# Fitting a Helical Minibinder to a DUF465 Protein

The starting design is a 94-residue minibinder that lays two helices against a DUF465 domain-containing protein from unclassified Candidatus Omnitrophota. Every structure and binding outcome here is computed, not measured.

Target sequence: MFLSELMMAGLKRQHNLLEELIVQLENKTALDGDDNLLYQDRTHRIAKNLKALRKIKDQYAMYLESIAYGD

Starting design: MFDKEELERLLRRAKRDFNVRLMEFRVNIREVEKEVEEAEDSKDPEIEPAREELRILGNIYNKISKNNGKVFKILLDIIKEEDEEEKDEEKKDD

Computed backbone of the complex, before any changes:
């Protein structure tokens, strides 16, 4: 098995784990909903943390593309 | 296509870049911790939901950080084993 294939498999596994965790956090926010104004500060904190998690996910995707195309 | 040395350099750069992003995520979690600590003496109903949020974020951070470290260690160990196999192959002829 080539090293590049092992690297892609490992990074893809981490990308998929992170995507699953992002969905779990998004679902938590949706269930808590808009029915309580006291949650507006929490919504902003969750959005900031979702943005940070999406940056990590995108970075995995970037390295996967680099390995796949060899540029 | 990358050769072995280029893949190792890419892997080490990726490890460094992910550690930076993980540190940024940890800083965001610490900001939430400060808000909870500052509000701890109040009867604000947001405190318990905020503590649950911290537990979820902390679990996410720990899982990503631990598995990310394992992935990079496994891959770097494979590179080292391939170097050792190359040495053994050269010695095997005589």

The binder's helix 1 runs along target residues Asn49 to Ile67, while helix 2 follows Leu3 to Lys28. Both form salt bridges with target Arg45. Each candidate modifies the current lead, initially this design.

## Interface edges

Binder Ala50, in helix 2, grazes target Arg45, while Glu90 has no steady contact. If A50V+E90A were built, would it bind better than the current lead?

Result: Most likely, with a large predicted gain, and both replacements carry forward. Val50 still only grazes the arginine and Ala90 stays clear, so contacts don't explain the gain.

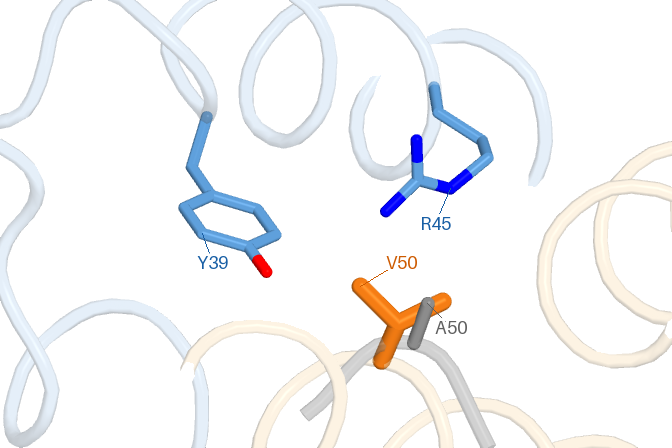
A50V near target Tyr39 and Arg45, with the old side chain gray, the new one orange and target residues blue. Dashes in these pictures mark polar contacts in a single prediction; the text follows the consensus of the predictions, so the two can differ.

Binder Ile29, in helix 1, brushes target Asn49. Does predicted binding drop after I29V?

Result: No, it stays level, and the lead stands. Val29 loses that touch, which was probably dispensable.

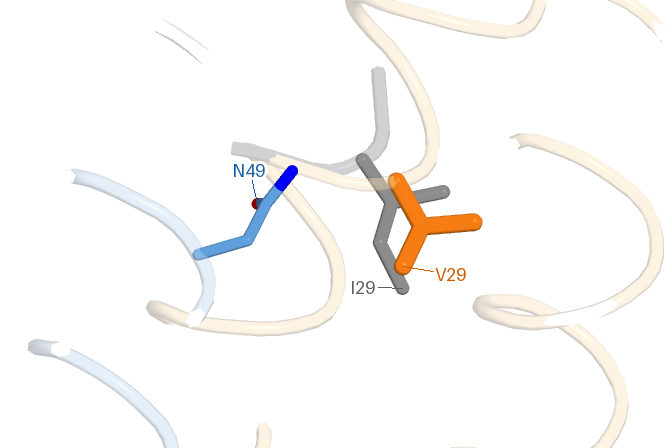
I29V beside target Asn49.

In binder helix 1, Arg13 skims target Tyr63, and Phe25 rests against target Asn49, Ala52 and Leu53. Is R13M+F25H predicted to outperform the current lead?

Result: No, it underperforms. Met13 still skims the tyrosine, but His25 loses Ala52. A smaller, more polar ring may suit this greasy patch less, though neither replacement is tested alone.

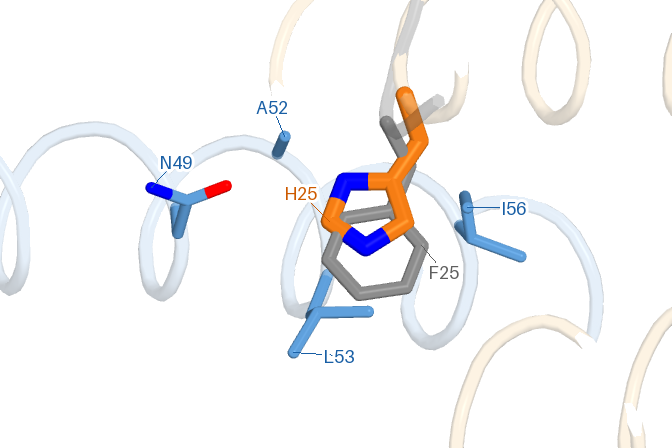
F25H with target Asn49, Ala52, Leu53 and Ile56.

Binder Met1, in the opening loop, lightly touches target Gly70 and Asp71. Does M1P help or hurt?

Result: It hurts predicted binding. Pro1 grazes only Gly70, a small change that offers little explanation.

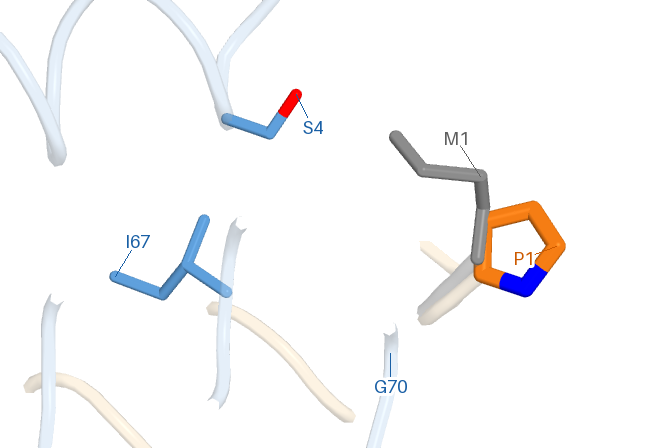
M1P with target Ser4, Ile67 and Gly70.

## The hydrophobic face

Binder Val71, in helix 2, sits against target Gly10 and Gln14. Would a V71A variant beat the current lead?

Result: Probably not; it is predicted to fall far short. Ala71 keeps Gln14 but loses Gly10. Glycine's missing side chain leaves a hollow that valine probably fills and alanine cannot.

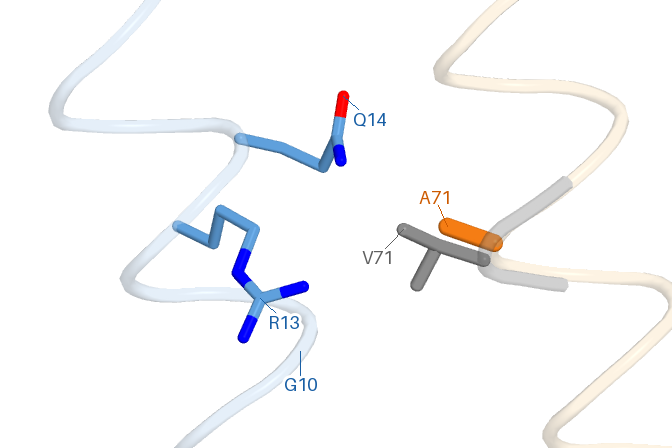
V71A with target Gly10, Arg13 and Gln14.

Binder Leu10 (helix 1) meets target Tyr63 and Ile67, and Leu75 (helix 2) covers target Leu6 and Met7. Does predicted binding fall with L10M+L75D?

Result: Yes, sharply, and the binder can no longer be placed reliably. Putting charged aspartate on a hydrophobic patch is the likelier culprit, though Met10 may contribute.

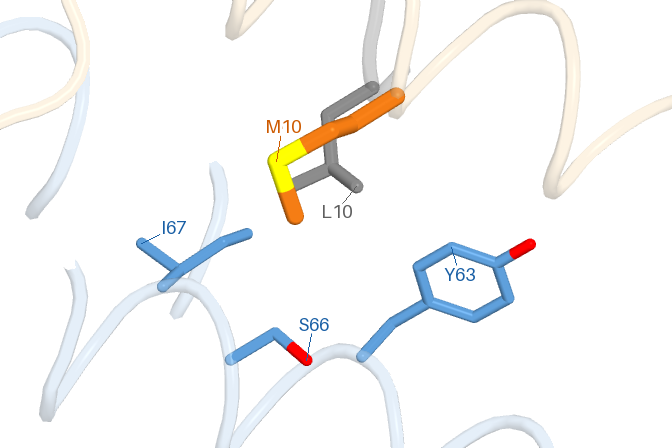
L10M with target Tyr63, Ser66 and Ile67.

Binder Leu22 (helix 1) brushes target Ile56, while Phe72 (helix 2) leans on target Leu11. Is L22Q+F72E expected to outdo the current lead?

Result: No, it does worse. The binder docks differently, with Gln22 grazing target Gln14 and Glu72 lacking a steady partner. Making both hydrophobic positions polar plausibly undermines the original fit.

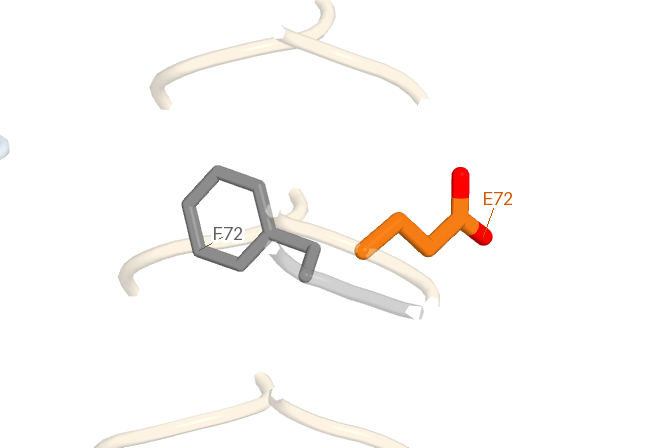
F72E, with the old binder laid onto the new pose and no target residue near enough to draw.

Binder Phe18 (helix 1) contacts target Gln59 and Tyr60, and Ile64 (helix 2) contacts target Leu18 and Leu21. Does F18Y+I64W help or hurt?

Result: It hurts greatly in the prediction. Tyr18 hydrogen-bonds to the backbone of Gln59 and Tyr60. Trp64 hydrogen-bonds to Tyr60 and meets target Ile56, but abandons both leucines. The extra bulk may disturb packing more than the new bonds repay.

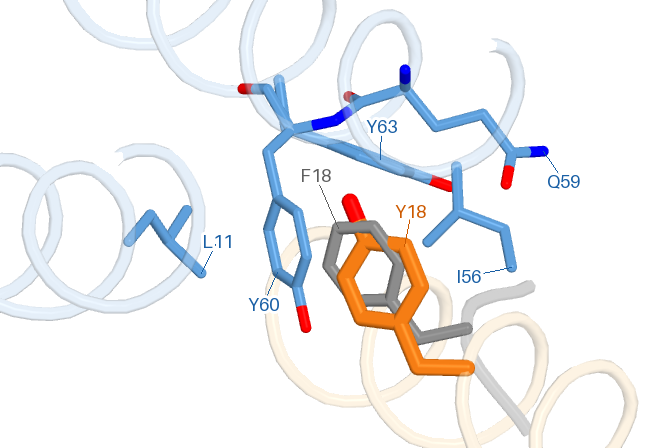
F18Y with target Leu11, Ile56, Gln59, Tyr60 and Tyr63.

Binder Ile56, in helix 2, lies against target Lys28. If built, would I56Y beat the current lead?

Result: Probably not; they are predicted to be even, so the lead stays. Tyr56 keeps Lys28, adds target Leu25 and hydrogen-bonds to the backbone of target Gln24. This site apparently has room for a ring without rewarding it.

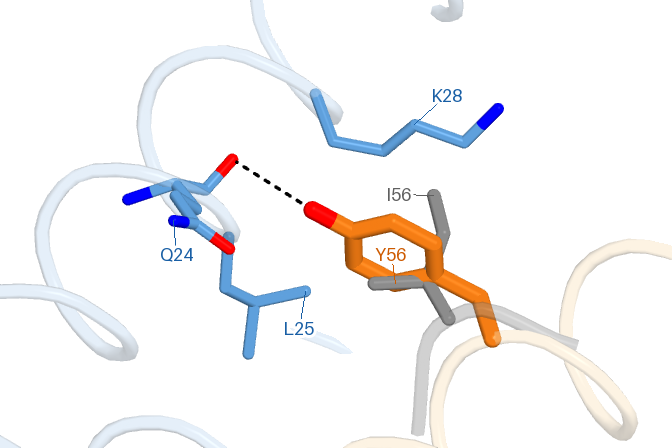
I56Y with target Gln24, Leu25 and Lys28.

## Ends and flanks

Binder Leu7 (helix 1) nestles against target Leu3, Ser4 and Met7, while Glu46 (helix 2) skims target Asn36 and Leu38. Does L7K+E46A lower predicted binding?

Result: Yes. Lys7 loses Ser4, and Ala46 remains marginal, now also brushing target Arg42. Lysine's charge may sit poorly among nonpolar neighbors, but the two effects can't be separated.

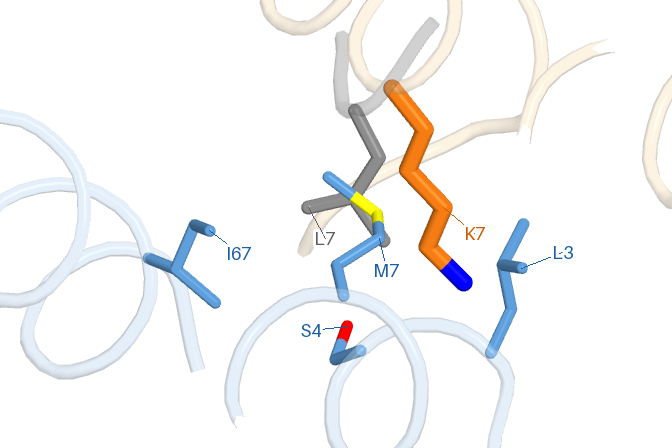
L7K with target Leu3, Ser4, Met7 and Ile67.

Binder Leu22 only just reaches target Ile56. Is L22M predicted to outperform the current lead?

Result: No, it is on par and is not kept. Met22 makes the same light contact, suggesting that either hydrophobic side chain serves.

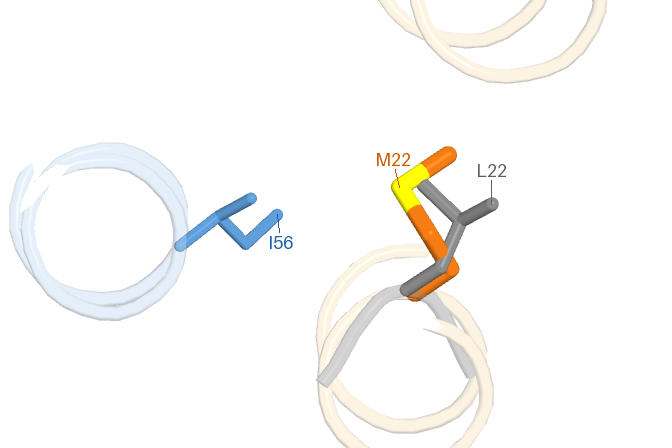
L22M beside target Ile56.

Binder Asn28 (helix 1) rests on target Lys48, and Pro49 (helix 2) grazes target Arg42. Does N28T+P49R help or hurt?

Result: Predicted binding suffers badly. The binder shifts to another pose, with Thr28 on target Leu6 and Arg49 lacking steady contact. Repulsion from the target's Arg42 and Arg45 is one possible cause.

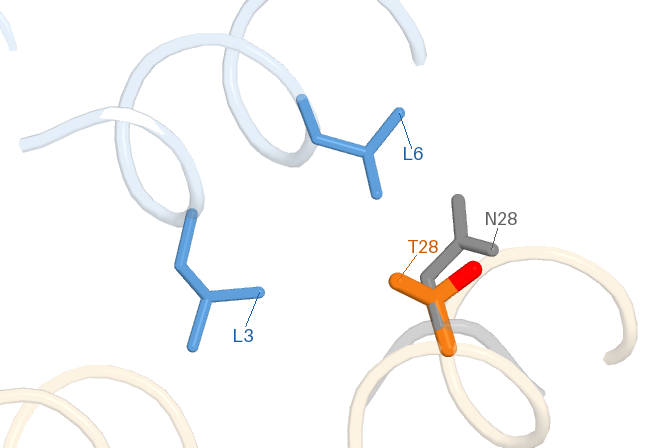
N28T near target Leu3 and Leu6, with the old binder laid onto the new pose.

Binder Leu10 lies on target Tyr63 and Ile67. Glu53, in helix 2, forms salt bridges with target Arg42 and Arg45 and touches target Ile46. Would L10Q+E53Q beat the current lead?

Result: Probably not; predicted binding is far worse, and no dependable pose emerges. One replacement makes a hydrophobic contact polar and the other removes the charge behind the salt bridges, so either could be responsible.

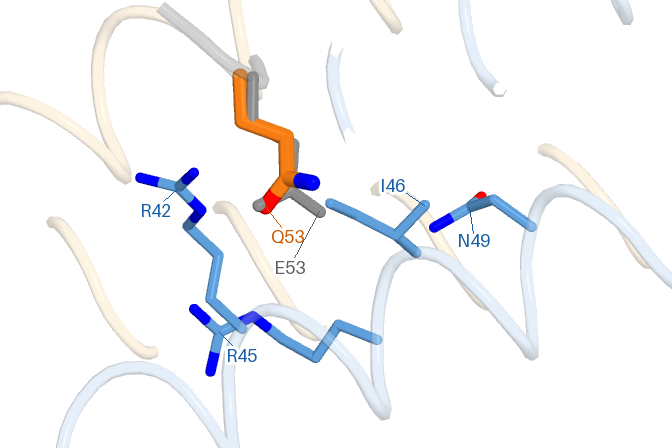
E53Q with target Arg42, Arg45, Ile46 and Asn49.

## Around the target's Gln14 and Tyr60

Binder Ala14, in helix 1, tucks against target Tyr63. Does predicted binding decline after A14I?

Result: Yes. Ile14 adds target Leu11, but binder Phe72 loses that same leucine, and binder Ile64 loses target Leu21. The larger side chain seems to crowd its neighbors.

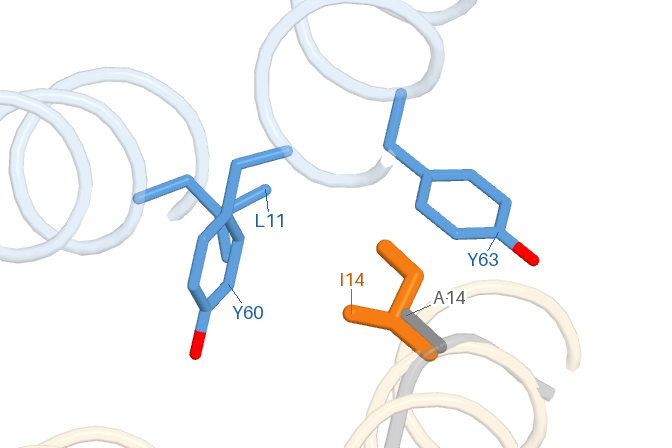
A14I with target Leu11, Tyr60 and Tyr63.

In binder helix 2, Ile64 covers target Leu18 and Leu21, and Asn68 hydrogen-bonds to target Tyr60. Is I64V+N68F expected to outperform the current lead?

Result: No, it falls far behind. Val64 hardly reaches the leucines. Phe68 presses against Tyr60 and target Gln14, with a backbone hydrogen bond to the latter, but loses the bond to Tyr60. A bulky ring may fit this polar spot poorly.

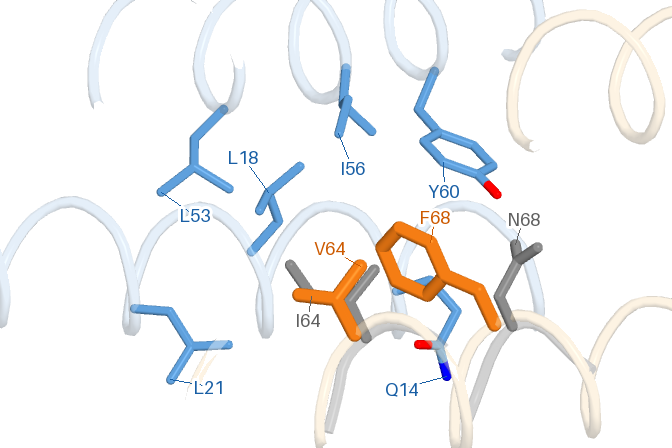
N68F and I64V with target Gln14, Leu18, Leu21, Leu53, Ile56 and Tyr60.

Binder Asn67, in helix 2, leans on target Leu17. Does N67G help or hurt?

Result: It helps predicted binding and joins the lead. Gly67 merely brushes target Gln14, but binder Ile64 gains Leu17 and a backbone hydrogen bond to Gln14. Removing the side chain may let the helices settle closer.

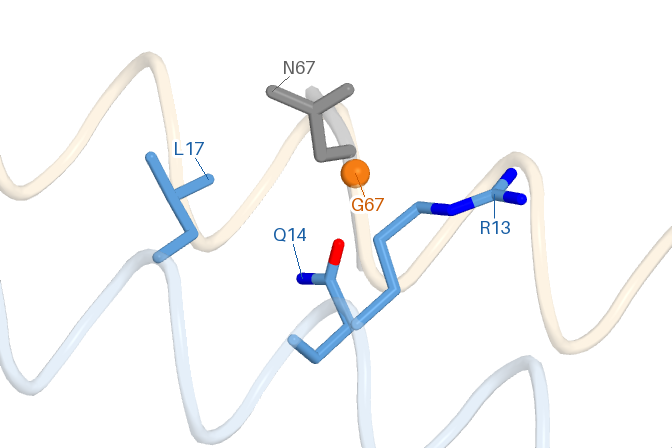
N67G with target Arg13, Gln14 and Leu17.

Binder Phe18 now touches target Ile56, Gln59, Tyr60 and Tyr63, while Pro49 skims target Tyr39 and Arg42. If built, would F18I+P49D beat the current lead?

Result: Most likely, says the prediction, and both replacements carry forward. Ile18 keeps only Gln59 and Tyr60, Asp49 has no steady contact, and binder Ile64 loses its recent gains. Binder Arg21, however, settles against target Lys55 and Gln59. Reduced bulk at 18 or negative charge near the target's arginines could explain the improvement.

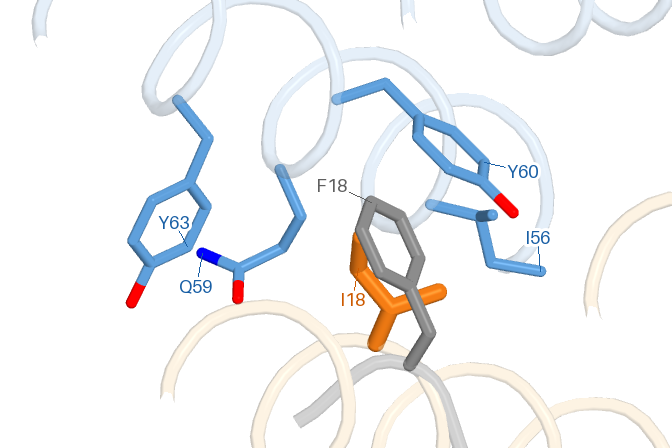
F18I with target Ile56, Gln59, Tyr60 and Tyr63.

Binder Ile64 still meets target Leu18 and Leu21. Does I64V alone reduce predicted binding?

Result: No, it stays level, and the lead keeps isoleucine. Val64 retains only Leu18. This tolerance points to N68F as the main problem in the earlier pair, although the lead has since changed.

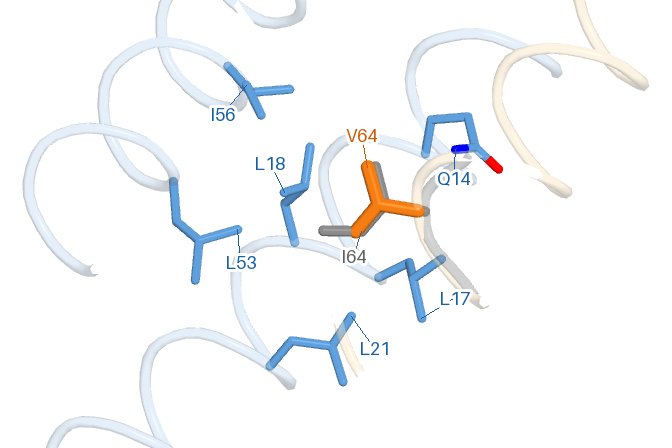
I64V with target Gln14, Leu17, Leu18, Leu21, Leu53 and Ile56.

## What this target wants

The best design carries F18I+P49D+A50V+N67G+E90A. It has a confidently modelled interface and is predicted to bind far better than the start.

Final design: MFDKEELERLLRRAKRDINVRLMEFRVNIREVEKEVEEAEDSKDPEIEDVREELRILGNIYNKISKGNGKVFKILLDIIKEEDEEEKDEAKKDD

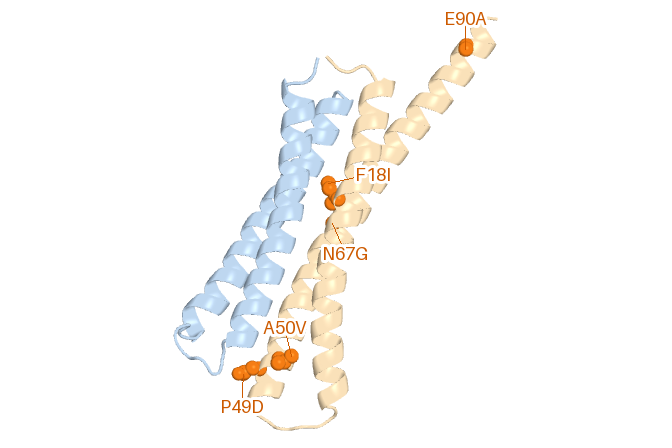
The final complex, with the target pale blue, the binder pale orange and changed side chains as orange spheres.

The predictions favor a hydrophobic face built from binder Leu7, Leu10, Phe25, Phe72 and Leu75, with Val71 covering target Gly10. Near the target's Gln14, Tyr60 and Tyr63, they favor modest side chains: alanine at binder position 14, isoleucine at 18, isoleucine or valine at 64, glycine at 67 and hydrogen-bonding asparagine at 68. Binder Glu35 and Glu53 pair with target Arg45, and Glu31 with target Lys48. Binder positions 22, 29 and 56 tolerate the single replacements tried.

The predictions argue against shrinking Val71, enlarging Ala14 or putting proline first. Less certainly, since these replacements come in pairs, they discourage polar or charged groups on the hydrophobic face, large rings at 64 or 68, neutralizing Glu53 and positive charge facing the target's arginines.